Mutating a nanobody against a Salmonella integrase/recombinase

The target is an integrase/recombinase from Salmonella enterica, possibly just one domain of it.

Target sequence: MKANPAKGVSAPKAPRHLPKNIDVDDVNRLLDIDLNDPLAVRDRAMLEVMYGAGLRLSELVGLDIKHLDLDTGEVWVMGKGSKERRLPIGRNAVTWIEHWLDLRGLFASDEEALFLSKLGKRIFRA

Starting nanobody, numbered sequentially along the chain: QVQLQESGGGLVQPGGSLRLSCAASGTILSDNLTGWYRQAPGKERELVASISRRGRTIYAESVEGRFTISRDNVKNTLYLQMNSLKPEDTAMYYCRDWENMSWGQGTQVTVSS

All structures and binding outcomes here are computational predictions, and none has been measured.

Q: The binder's W98, in the CDR3 loop, rests against the target's L35 and L103. What does W98Q do?

A: It makes a poorer predicted binder, with no reliable pose on the target. A polar amide is probably a weak substitute for an aromatic ring beside these leucines.

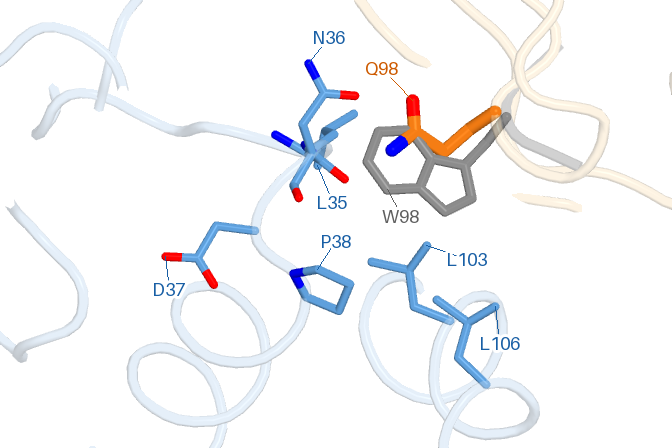
W98Q overlaid on the parent pose near target L35 and L103, with the old side chain gray, the new one orange and target residues blue. Only one of the repeated predictions is pictured each time, with dashes for its possible hydrogen bonds; the text goes by what most predictions agree on, which may be fewer bonds.

Q: What about W98T, which offers the same leucines a short, branched side chain?

A: This candidate is a far poorer predicted binder than the parent sequence, and its placement is uncertain. Threonine likely covers too little of the hydrophobic patch.

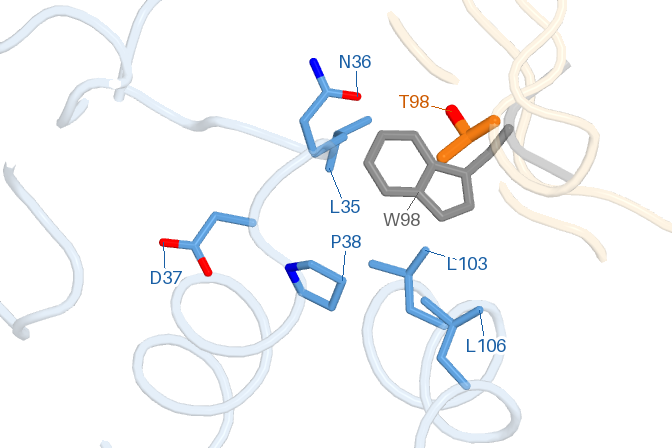
W98T overlaid on the parent pose near target L35 and L103.

Q: In CDR2, the binder's S50 hydrogen-bonds to the target's H99. How does S50H fare?

A: The result is a much poorer predicted binder that cannot be placed with confidence. Histidine can form hydrogen bonds too, but its ring may not fit where serine does.

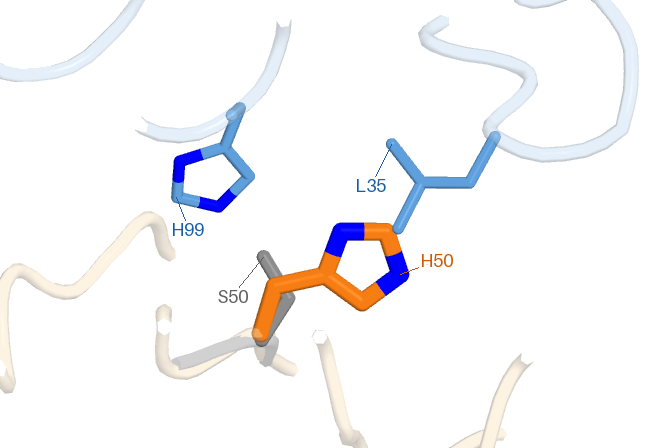
S50H overlaid on the parent pose near target L35 and H99.

Q: The binder's R54, in CDR2, lies against target L70 and E98 and forms salt bridges with D71 and E98. What happens with R54K?

A: Although the charge is unchanged, the candidate is a far poorer predicted binder. No dependable pose emerges. Arginine's broad guanidinium group may span the two acids in a way that lysine's amine cannot.

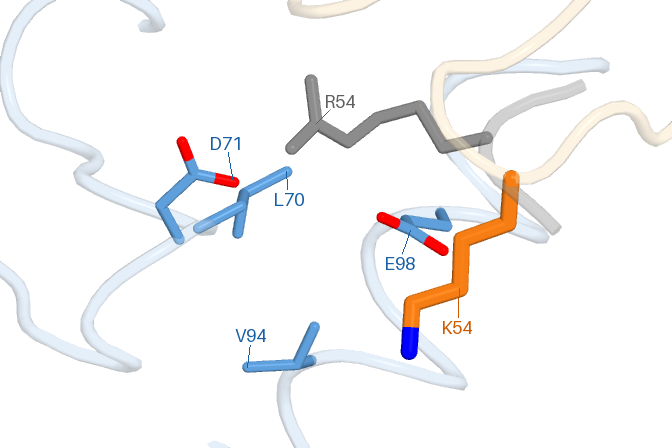
R54K with target L70, D71 and E98.

Q: Next door, the binder's R53 meets target D102 through packing, a salt bridge and a backbone hydrogen bond. What is the effect of R53M?

A: It is about as good a predicted binder as the parent sequence, which stays unchanged. Methionine loses the salt bridge but keeps the packing and the backbone bond, suggesting that the charge adds little here.

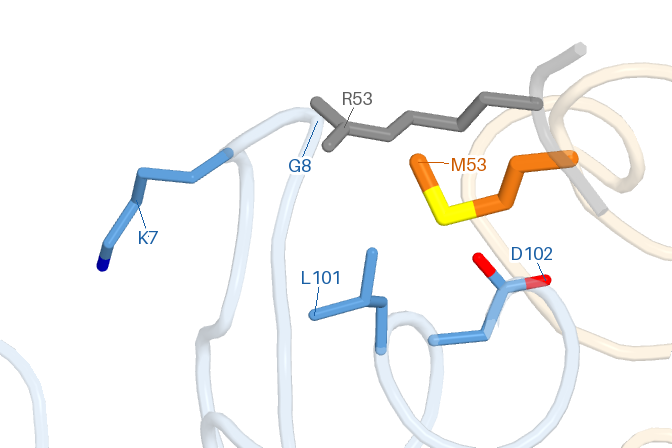
R53M with target L101 and D102.

Q: In CDR1, the binder's L33 sits against H99, D102 and L103 on a target helix. What comes of L33Y?

A: A much poorer predicted binder, without a trustworthy pose. Leucine may already fill the space against the helix, leaving no room for tyrosine's ring and hydroxyl.

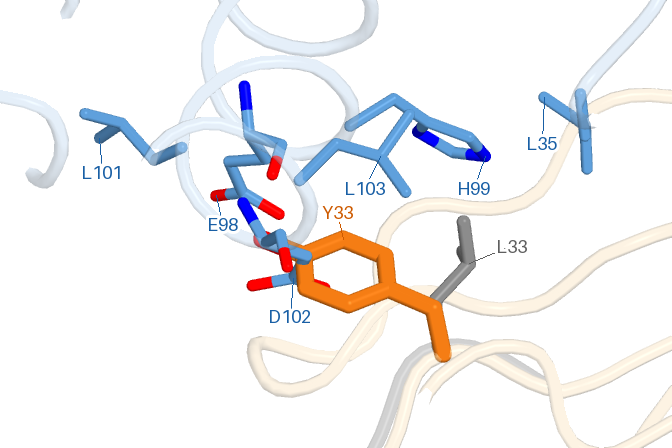
L33Y overlaid on the parent pose near target H99, D102 and L103.

Q: The binder's I58, in CDR2, contacts target T95, W96 and H99. How does I58T compare?

A: This mutation yields a far poorer predicted binder, and the model cannot settle on a complex. Threonine is branched like isoleucine but smaller and more polar, so the likely cost is hydrophobic packing.

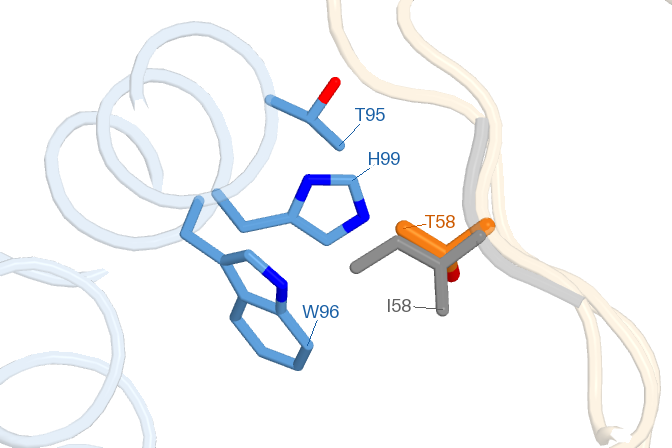
I58T overlaid on the parent pose near target T95, W96 and H99.

Q: Back at the binder's R53, whose side chain and backbone both engage target D102, what does R53P do?

A: The candidate is a much poorer predicted binder and has no convincing pose. Since methionine is tolerated, lost charge is an unlikely cause. Proline lacks a backbone NH and constrains the loop, either of which could disrupt the bond to D102.

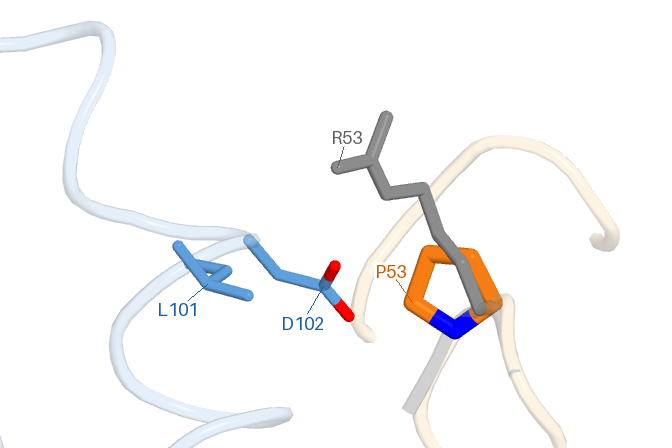
R53P overlaid on the parent pose near target L101 and D102.

Q: The parent sequence still has W98 against target L35 and L103. What happens with W98F?

A: It is a better predicted binder and becomes the parent sequence. F98 keeps the contact with target L35 and trades L103 for N36. Taken with glutamine and threonine, this suggests that the site favors a hydrophobic ring, with the smaller one fitting the target loop more easily.

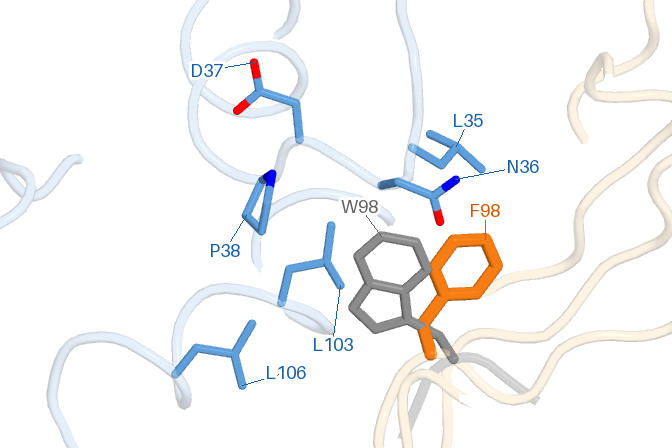
W98F with target L35, N36 and L103.

Q: The binder's S52, in CDR2, touches target E98 and hydrogen-bonds to it. How does S52R fare?

A: Against the new parent sequence, it is a far poorer predicted binder, with an unresolved position on the target. A salt bridge might seem possible, but arginine is probably too bulky so close to the helix.

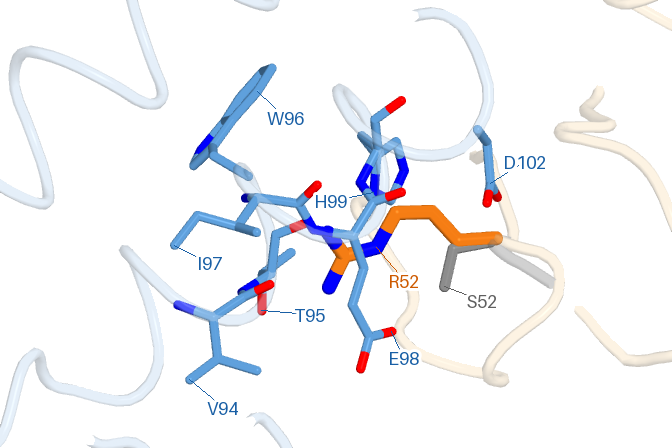
S52R overlaid on the parent pose near target T95, E98 and H99.

Q: What does S50N do, putting an amide in place of the binder hydroxyl that bonds to target H99?

A: It produces a much poorer predicted binder, again with no reliable pose. As with histidine, being polar seems not to make up for being larger than serine.

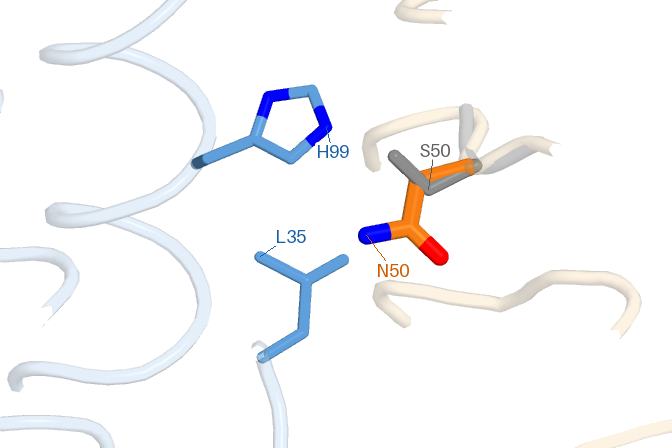
S50N overlaid on the parent pose near target L35 and H99.

Q: The binder's G55, in CDR2, only grazes target E98. What is the effect of G55V?

A: This candidate is a far poorer predicted binder and cannot be confidently placed. So faint a contact does not explain the result. Glycine may allow a backbone turn that valine resists, keeping its neighbors in position.

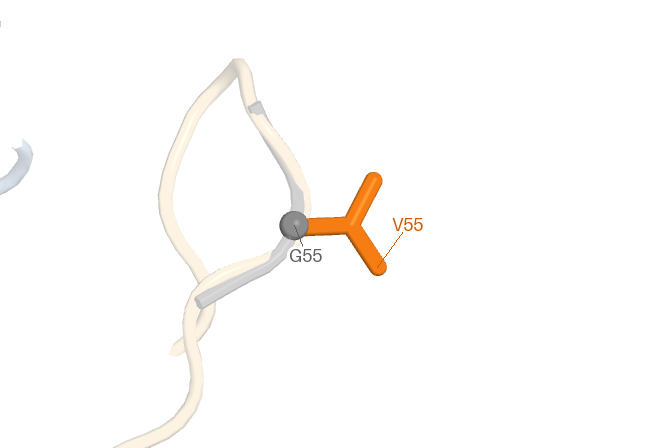
G55V, with no target residue close enough to be drawn.

Q: In the current parent sequence, R56 of CDR2 lies along target V94, T95 and E98, with a salt bridge and a backbone hydrogen bond to E98. What comes of R56S?

A: A far better predicted binder, so R56S joins W98F in the parent sequence. S56 touches target T95 and hydrogen-bonds to E98. Meanwhile, the binder's S52 loses its hydrogen bond to E98 and gains contact with target H99. With the binder's R54 already paired to E98, a second arginine may have brought more crowding than benefit.

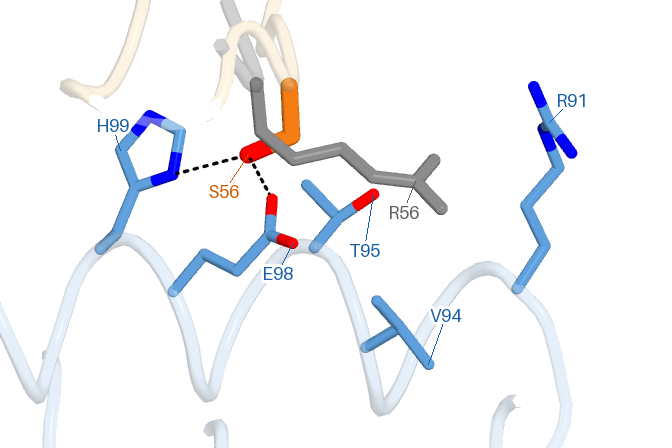
R56S with target V94, T95, E98 and H99.

Q: The binder's E99, in CDR3, makes only glancing contact with target D102. What does E99W do?

A: The candidate is a better predicted binder, and the mutation is carried forward. The pose shifts, W99 settles against target K7, G105 and L106, and the binder's S52 loses its contact with target H99. The indole probably helps by covering new nonpolar surface, and removing an acid near D102 may also ease repulsion.

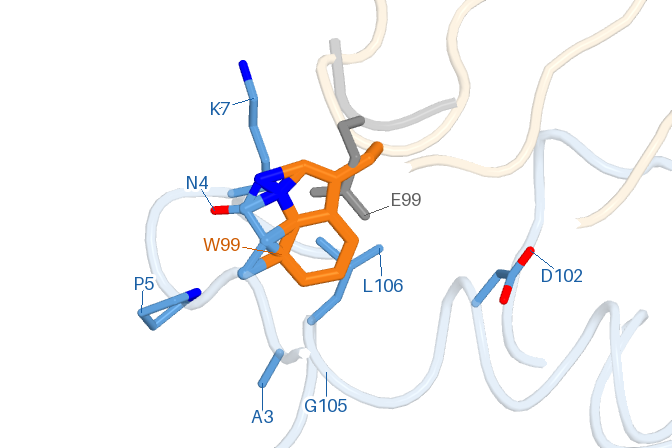
E99W near target K7, G105 and L106, with the old binder overlaid on the new pose.

Q: Also in CDR3, the binder's R96 hydrogen-bonds to target N36. How does R96L compare?

A: It is a much poorer predicted binder, so arginine stays. L96 hardly reaches N36, and the pose shifts, with binder D31 gaining a backbone hydrogen bond to target N4 and binder W99 meeting target P5. These additions apparently cannot replace a polar anchor at N36.

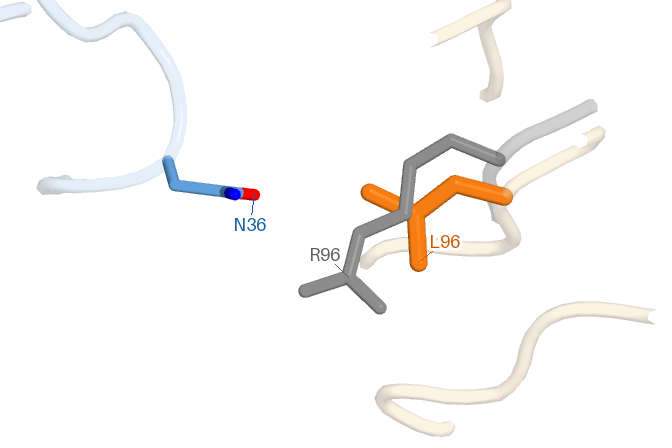
R96L with target N36.

Q: What happens with S50T, which adds a methyl group to the binder serine that hydrogen-bonds to target H99?

A: The mutation makes a poorer predicted binder and is not kept. T50 retains the bond to H99 and adds contact with target L35, so the contacts alone do not explain the drop. A tight space would fit every candidate here, with threonine costing less than asparagine or histidine.

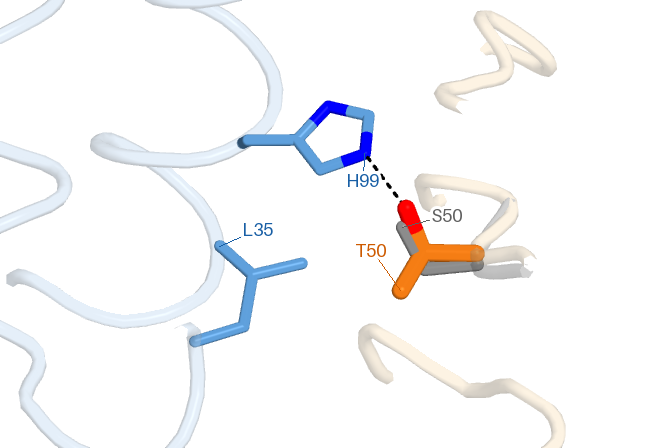
S50T with target L35 and H99.

The best design overall is R56S+W98F+E99W, a far better predicted binder than the starting nanobody, with a confidently modelled interface.

Final sequence: QVQLQESGGGLVQPGGSLRLSCAASGTILSDNLTGWYRQAPGKERELVASISRRGSTIYAESVEGRFTISRDNVKNTLYLQMNSLKPEDTAMYYCRDFWNMSWGQGTQVTVSS

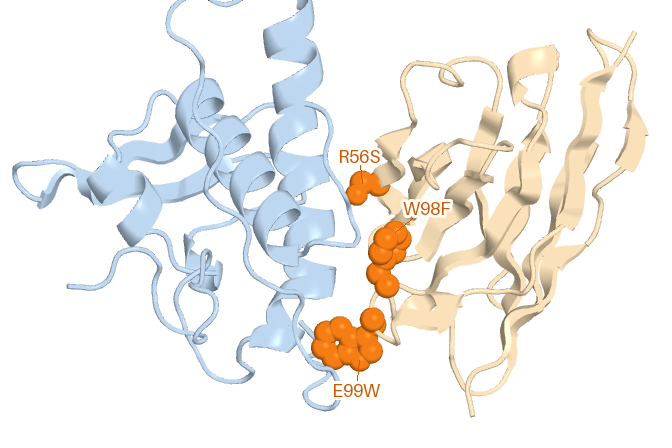
The final complex, with the target pale blue, the binder pale orange and the side chains of R56S+W98F+E99W as orange spheres.

The predictions favor a binder that covers the target's helical surface from T95 to L106 while holding the loop at L35 and N36. Against the helical surface, they favor aliphatic side chains at binder positions 33 and 58, serines at 50, 52 and 56, and tryptophan at 99. Binder position 54 does best with arginine, bridging target D71 and E98, while 53 accepts arginine or methionine, both of which keep the backbone bond to target D102.

At the target loop, the predictions favor phenylalanine at binder position 98 and arginine at 96. The binder's framework also takes part, with L47 against target L35 and Y37 hydrogen-bonded to N36, though neither position is varied here.

The changes predicted to hurt are extra bulk at binder positions 33, 50 and 52, smaller polar residues at 58 and 98, lysine at 54, leucine at 96, and proline at 53 or valine at 55, both of which likely constrain CDR2. Salt bridges are best judged individually: in these models, the binder's R54 matters greatly, R53 can be replaced, and R56 is far better exchanged for serine.